Our target is a PD(D/E)XK endonuclease domain-containing protein from the Parcubacteria group.

Here is its sequence: MKKPNRNNIGNAGEYYVAHILSSRNYITTITLGRAEKYDILAVAPNKKTIKIQVKTLFDKGWAFRMTKKDEKGGGKNFFYVFVRLNKLEKEPEYWVFPSLLVNKIIREIHKKYSGSRNKSGKKPKKTDIRAFVVRDHRLYPKKWGYVCSKKYYKNYSIF

And here is the starting minibinder: MYGVDLSEDEEEELERAVEENYDEVKEDGQVEVEIQLDSGRKLVVLIAVDKDGDVQPFITDVEN

Folding the sequences together gives this model.
């Protein structure tokens, strides 16, 4: 199967999340504009309104490209959903995270990265790129509590 | 790269992998690759394009 372009991959992830929510009796909308930080606005059966930012990978990989903007801006009832489409060769997978937790993890990982030095004592180049990995991280101390566990995997109860 | 103690040979292998994936990263915005180093270690690397168009690698895992 030919890989879809980047925009279609992003749309497919959003549609998959909307599919999940609609199947669970959420009233679900997908935002049209780029002025908002979220891709989906939904109303839960208990009438709570939630906002969702979706990040999507089409094929293999566990690391999602994030940016400096993802270091902040989270809040109550705002969530990130990370989607692996698995080339549509098997059912897509998703992880649900509270946005404040994602913001914290990204800030702390980047602080360690930006404070590091190579063998020559050189610090890393400045970048707006961040990363969020949905599999256990061997490079990060367990004391940070950011190991992606089954708690977040396919768990729409976190909304 | 930073946060992972790579030898000069390992850094060269990483740089080569970035070069080999440059077109895909520019087209897709990111690619995750596994690099089996001659040292025996395997790197999991997110290669991504920043807002200025520069391609940068980020080591996200190291395996046996």

All structures, and all verdicts on whether a change helps, hurts or preserves binding, are computed rather than measured.

We begin with E63->F, on the binder's third strand, which is predicted to be neutral. The glutamate forms salt bridges with target R135 and R138. Phenylalanine gives those up and rests against R138, while binder T60 gains a backbone hydrogen bond to target H137. The gains and losses seem to cancel, and the starting design remains the current lead.

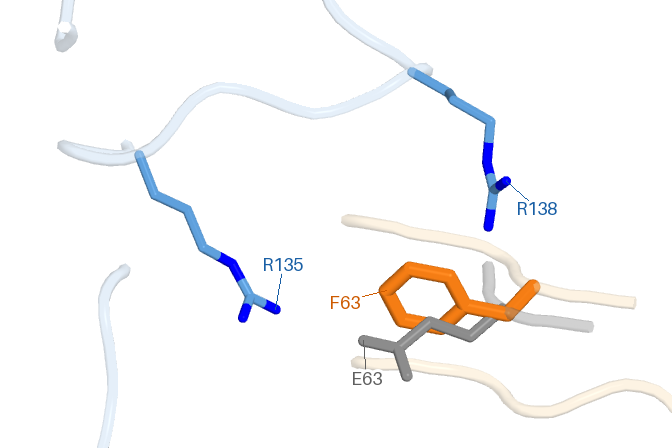
E63->F is shown with the old side chain in gray, the new one in orange, and target R135 and R138 in blue. Throughout, dashed lines are the polar contacts of just the one model drawn; the discussion ignores those that don't recur across predictions.

The next mutant combines Q56->F and I59->V on that strand, and predicted affinity rises. The glutamine only grazes target K126 and T127, whereas phenylalanine lies against K125, T127 and I129, whose side chains all offer nonpolar carbon to a ring. Binder position 59 hardly reaches target L139 before or after. The contacts point toward the phenylalanine, but the substitutions are not tested separately. Both go into the current lead.

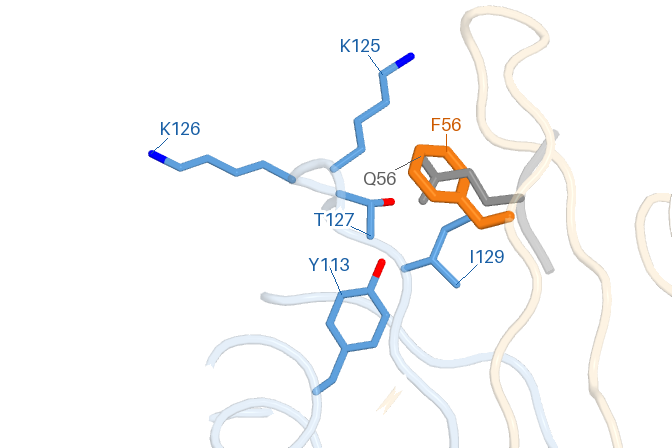
Q56->F appears beside target Y113, K125, K126, T127 and I129.

Now take Y2->I, in the N-terminal loop, with V62->Y, on the third strand. The pair is predicted to be tolerated. Binder position 2 trades a backbone hydrogen bond to target S116 for contact with Y113. The new tyrosine engages target R138, but binder E63 loses its hold on that same arginine, so one contact may simply replace another. We keep neither substitution.

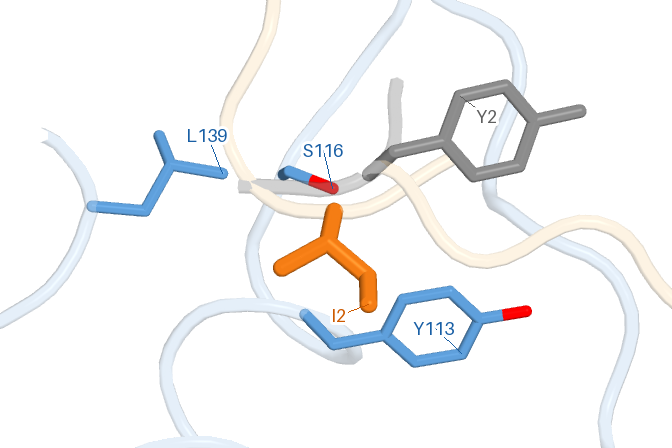
Y2->I is shown with target Y113, S116 and L139.

With F56->W, the binder is predicted to bind worse. Tryptophan still touches target K125, T127 and I129, and even adds K126, but farther along the strand binder E63 loses its salt bridge to target R138. Perhaps the larger ring changes how the strand sits. The phenylalanine stays.

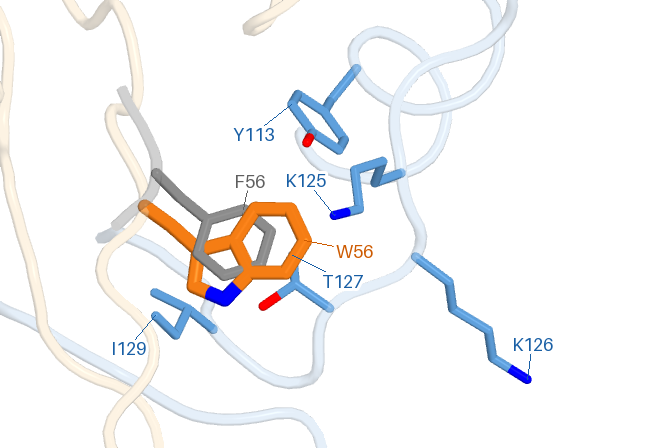
F56->W is drawn among target Y113, K125, K126, T127 and I129.

Back in the N-terminal loop, D5->H leaves predicted affinity about where it was. The aspartate just brushes target R117, and the histidine just brushes K119. With so little contact either way, there seems to be little at stake here in the current lead, which is unchanged.

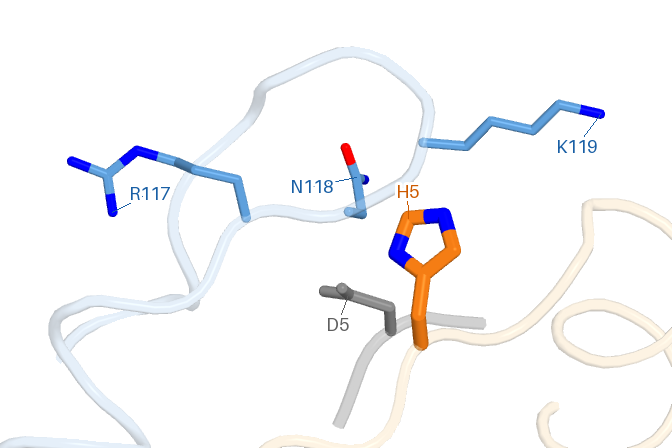
D5->H is shown near target R117, N118 and K119.

On the second strand, L46->S is predicted to be deleterious. Leucine sits against the methyl group of target A63, which the short, polar serine scarcely reaches. Binder F58 also loses contact with target T127, and binder D61 its hydrogen bond to the backbone of target R138. Covering the alanine probably takes a longer nonpolar side chain, and we retain leucine.

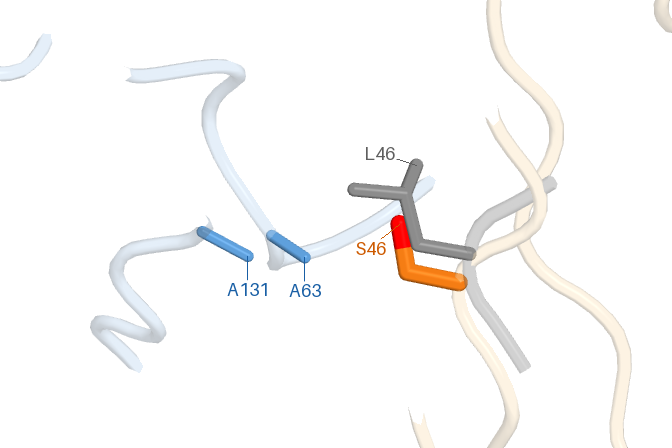
L46->S is seen opposite target A63 and A131.

Two residues along, A48->W is expected to reduce affinity sharply. The alanine fits against target I129, but with tryptophan there is no reliable placement of the binder, so we have no new contacts to inspect. A reasonable inference is that a space suited to a methyl group cannot take an indole ring. Alanine stays.

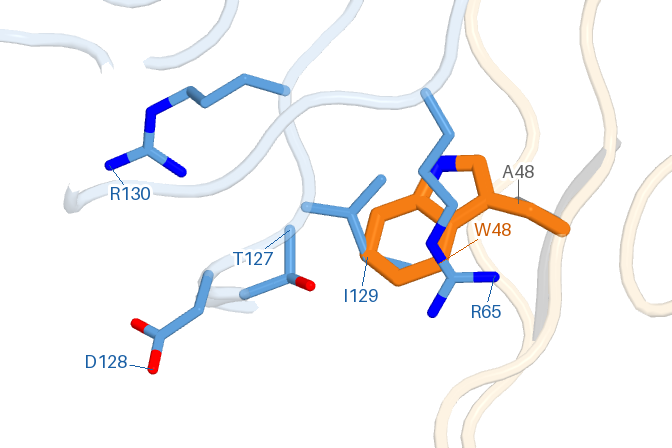
A48->W is overlaid on the earlier design's pose, with target R65 and T127 through R130.

We return to position 46 with L46->V, and predicted affinity falls steeply. Leucine contacts target A63, while the valine mutant has no dependable bound arrangement. Taken with the serine, this suggests that being nonpolar is not enough: both replacements are shorter than leucine, and reach may be what matters. We discard this mutant too.

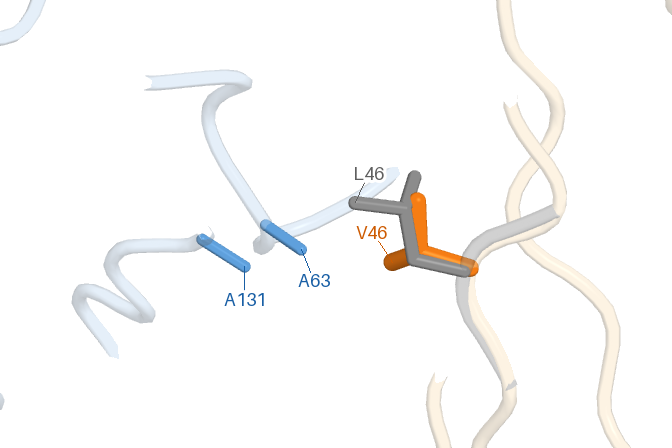
L46->V is superimposed on the earlier design's pose beside target A63 and A131.

On the first strand, E32->W is predicted to be severely damaging. The glutamate lies against target G61 and hydrogen-bonds to the backbone of W62 and A63. Tryptophan cannot accept hydrogen bonds as a carboxylate does, and it is much bulkier. Either could be the cause, although the mutant's position on the target is too uncertain to tell. Glutamate is retained.

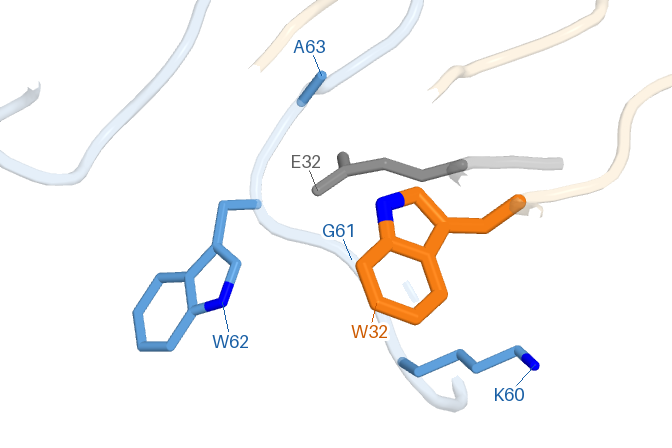
E32->W is shown with target K60, G61, W62 and A63.

Next come D9->E and D28->E, both in the binder's helix, and together they are predicted to be neutral. Position 9 has no lasting contact with the target in either form. At position 28, the longer acid preserves the salt bridge to target K3 and the backbone hydrogen bond to R6, which probably explains why little changes. Neither is carried forward.

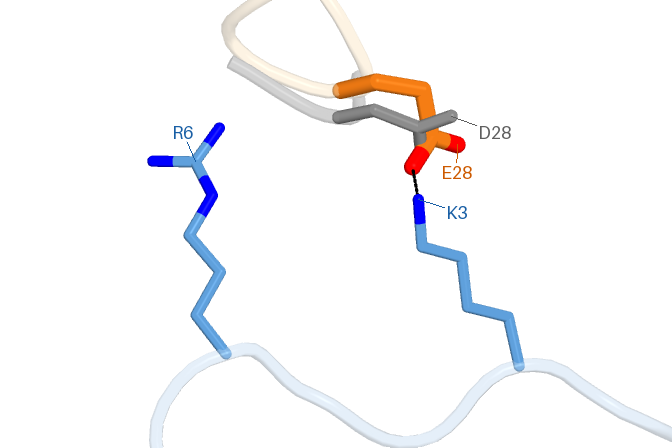
D28->E appears alongside target K3 and R6.

In the same helix, E12->R is expected to enhance affinity greatly. Neither residue makes a steady contact with the target, so direct contacts do not explain this. Elsewhere, binder M1 gains a backbone-to-backbone hydrogen bond with target K125, and binder Y2 both hydrogen-bonds to and leans on that lysine, while binder F58 lets go of target Y113 and T127. The charge reversal may act indirectly, by changing how the N-terminal loop settles. This mutant becomes the current lead.

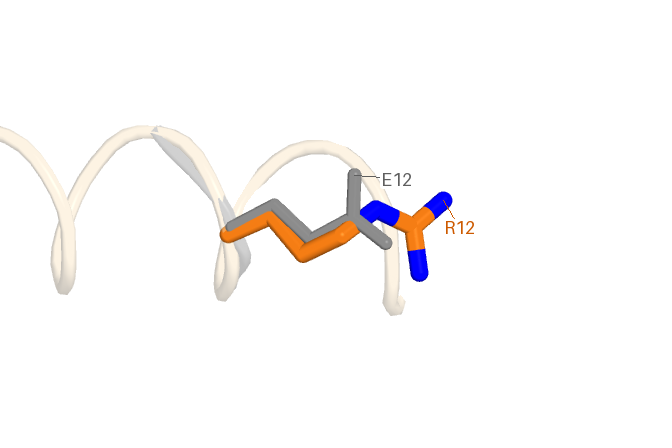
E12->R is shown with the old binder laid onto the new pose and no target residue near enough to draw.

When we add E11->Q and D28->E, the binder is predicted to bind far worse. Binder E11 hydrogen-bonds to and rests on target N118, whereas glutamine finds no stable partner. Binder position 28 keeps its salt bridge to target K3 but loses the backbone bond to R6, and the N-terminal hydrogen bonds to target K125 disappear. Since D28->E was tolerated earlier, we might suspect E11->Q, but it is not isolated here. Both are dropped.

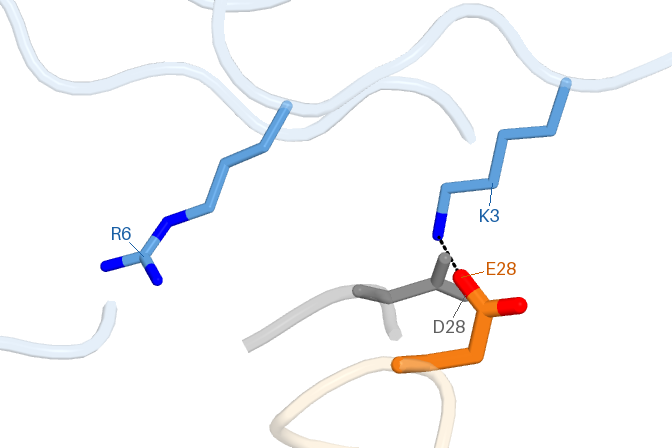
D28->E, one of this mutant's two substitutions, is drawn with target K3 and R6.

For D5->T, predicted affinity drops a long way. In the current lead, binder D5 now forms a salt bridge with target K119, which it lacked when histidine was tolerated. Threonine touches target N118 and K119 but has no charge to offer, and binder M1 and Y2 lose their hydrogen bonds to target K125. The acid seems to have become important as the loop's contacts changed, so it stays.

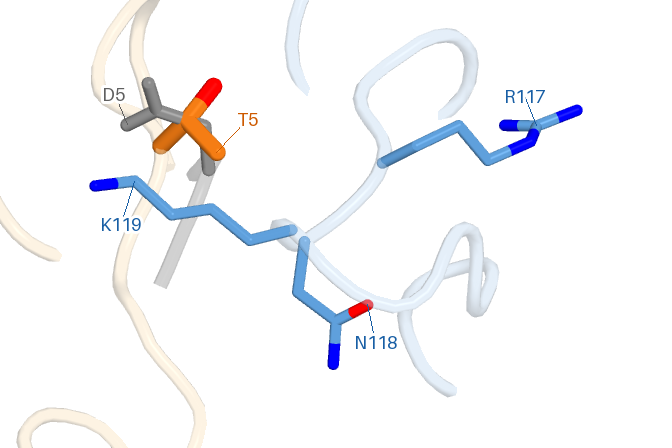
D5->T is seen next to target R117, N118 and K119.

Within that loop, G3->S with V4->Y is predicted to be damaging. The glycine skims target Y113, S116 and P124, while serine makes no consistent contact. The valine lightly touches target S116 through N118, and tyrosine lies on L139 instead. Binder Y2 finds new neighbors, and the hydrogen bonds to target K125 are lost again. The loop appears to rearrange, though we cannot say which substitution is responsible, and we keep neither.

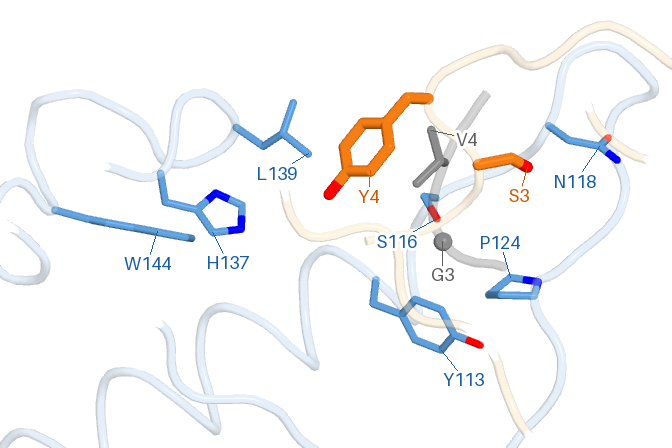
G3->S and V4->Y are shown with target residues including Y113, S116, N118, P124 and L139.

On the third strand, D61->Q is predicted to be strongly deleterious. The aspartate has no persistent target contact in the current lead, and glutamine only grazes target H137, so the local contacts leave this unexplained. We do see binder M1 and Y2 once more lose their bonds to target K125. The mutant is set aside.

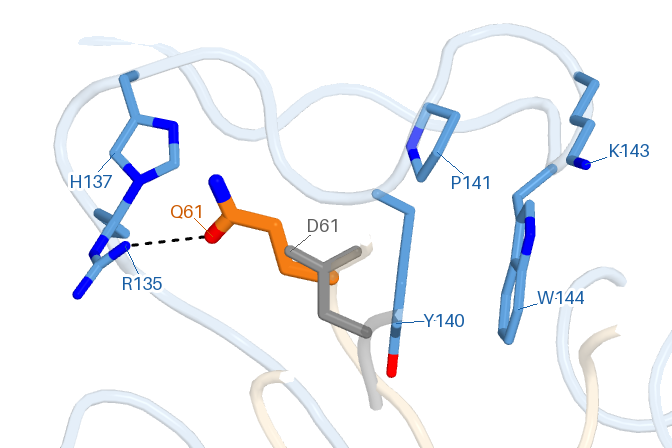
D61->Q is drawn with target residues including R135, H137 and Y140.

At the same position, D61->K is predicted to be tolerated. Lysine makes a salt bridge with target D136, and binder G3, V4 and V59 pick up contacts with target R138. Against that, binder D5 loses its salt bridge to target K119, and binder F56 its contact with target I129. This looks like an even exchange, and it suggests that negative charge is not essential at position 61. The current lead stands.

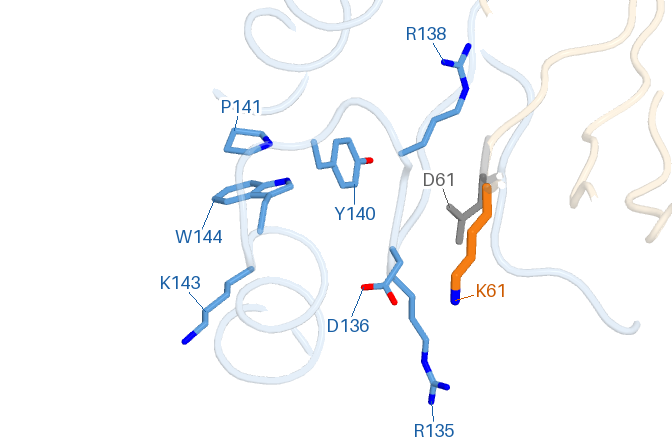
D61->K appears with target residues including R135, D136 and R138.

Combine G3->K with D61->K, and predicted affinity falls dramatically. The lysine replacing glycine presses on target S116, the one at position 61 scarcely reaches target D136 or R138, and the binder shifts on the target, losing its N-terminal hydrogen bonds to K125. Because D61->K alone is predicted to be neutral, this implicates G3->K, at least in this pairing. The loop may need glycine's small size or backbone freedom. We adopt neither substitution.

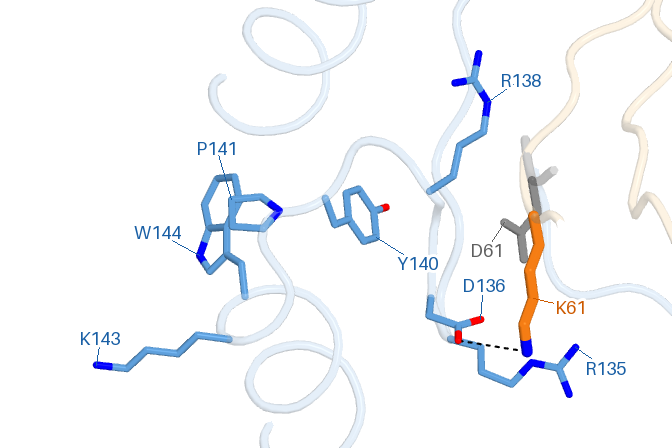
D61->K in the double mutant is shown with target residues including R135, D136 and R138.

F58->Y, in the third strand, is predicted to be advantageous. Phenylalanine contacts target I109, I129, R130 and A131. Tyrosine keeps the last three, exchanges I109 for Y113 and T127, and hydrogen-bonds to target H110. The likely benefit is that the ring preserves nonpolar contact while its added hydroxyl finds a polar partner. This substitution joins the current lead.

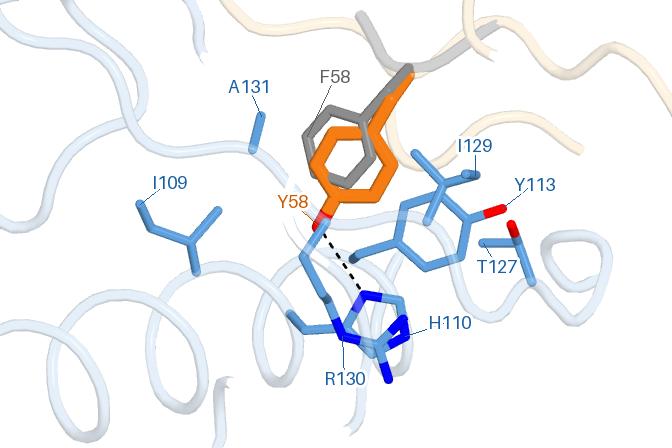
F58->Y is drawn among target I109, H110, Y113, T127, I129, R130 and A131.

On the second strand, D50->E is expected to leave affinity essentially unchanged. Both acids touch target I129, and the longer glutamate adds hydrogen bonds to T127 and the backbone of D128. However, neighboring binder K51 loses its contact with target D128, which may offset the gain. We keep the aspartate.

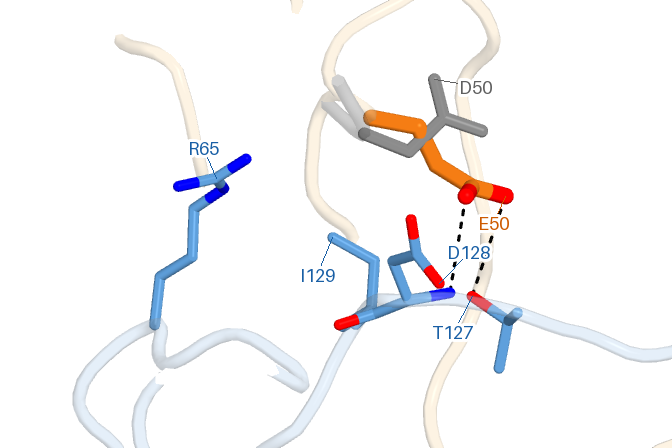
D50->E is shown beside target R65, T127, D128 and I129.

The best design overall therefore carries E12->R, Q56->F, F58->Y and I59->V, and it is predicted to bind far better than the starting design.

Here is its sequence: MYGVDLSEDEERELERAVEENYDEVKEDGQVEVEIQLDSGRKLVVLIAVDKDGDVFPYVTDVEN

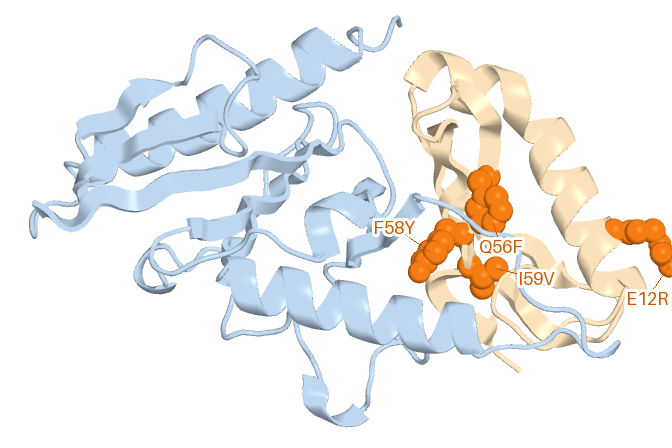
The whole final complex has the target in pale blue, the binder in pale orange, and side chains that differ from the start as orange spheres.

So what does this target want from a binder? The predictions favor closely fitted nonpolar and aromatic side chains across the binder's strands. That means leucine at 46 to reach target A63, a small alanine at 48 against target R65 and I129, phenylalanine at 56 along target K125, T127 and I129, and tyrosine at 58, whose hydroxyl can meet target H110.

Around that patch, they favor polar groups with specific partners. Binder Q30 and E32 hydrogen-bond to the target backbone between W62 and R65, and binder E11 to target N118. Binder D5 and D28 pair with target K119 and K3, respectively. Binder D61 and E63 pair with target R138, although each has a tolerated replacement. The predictions also favor arginine at binder position 12, apparently for an indirect reason, and an N-terminal loop that keeps glycine at 3 and holds M1 and Y2 against target K125.

They argue against shortening binder residue 46, putting tryptophan at 32, 48 or 56, or placing glutamine at 61. And once the N-terminal loop is engaged, they favor leaving it undisturbed, since every mutant that loses its hydrogen bonds to target K125 is predicted to bind worse.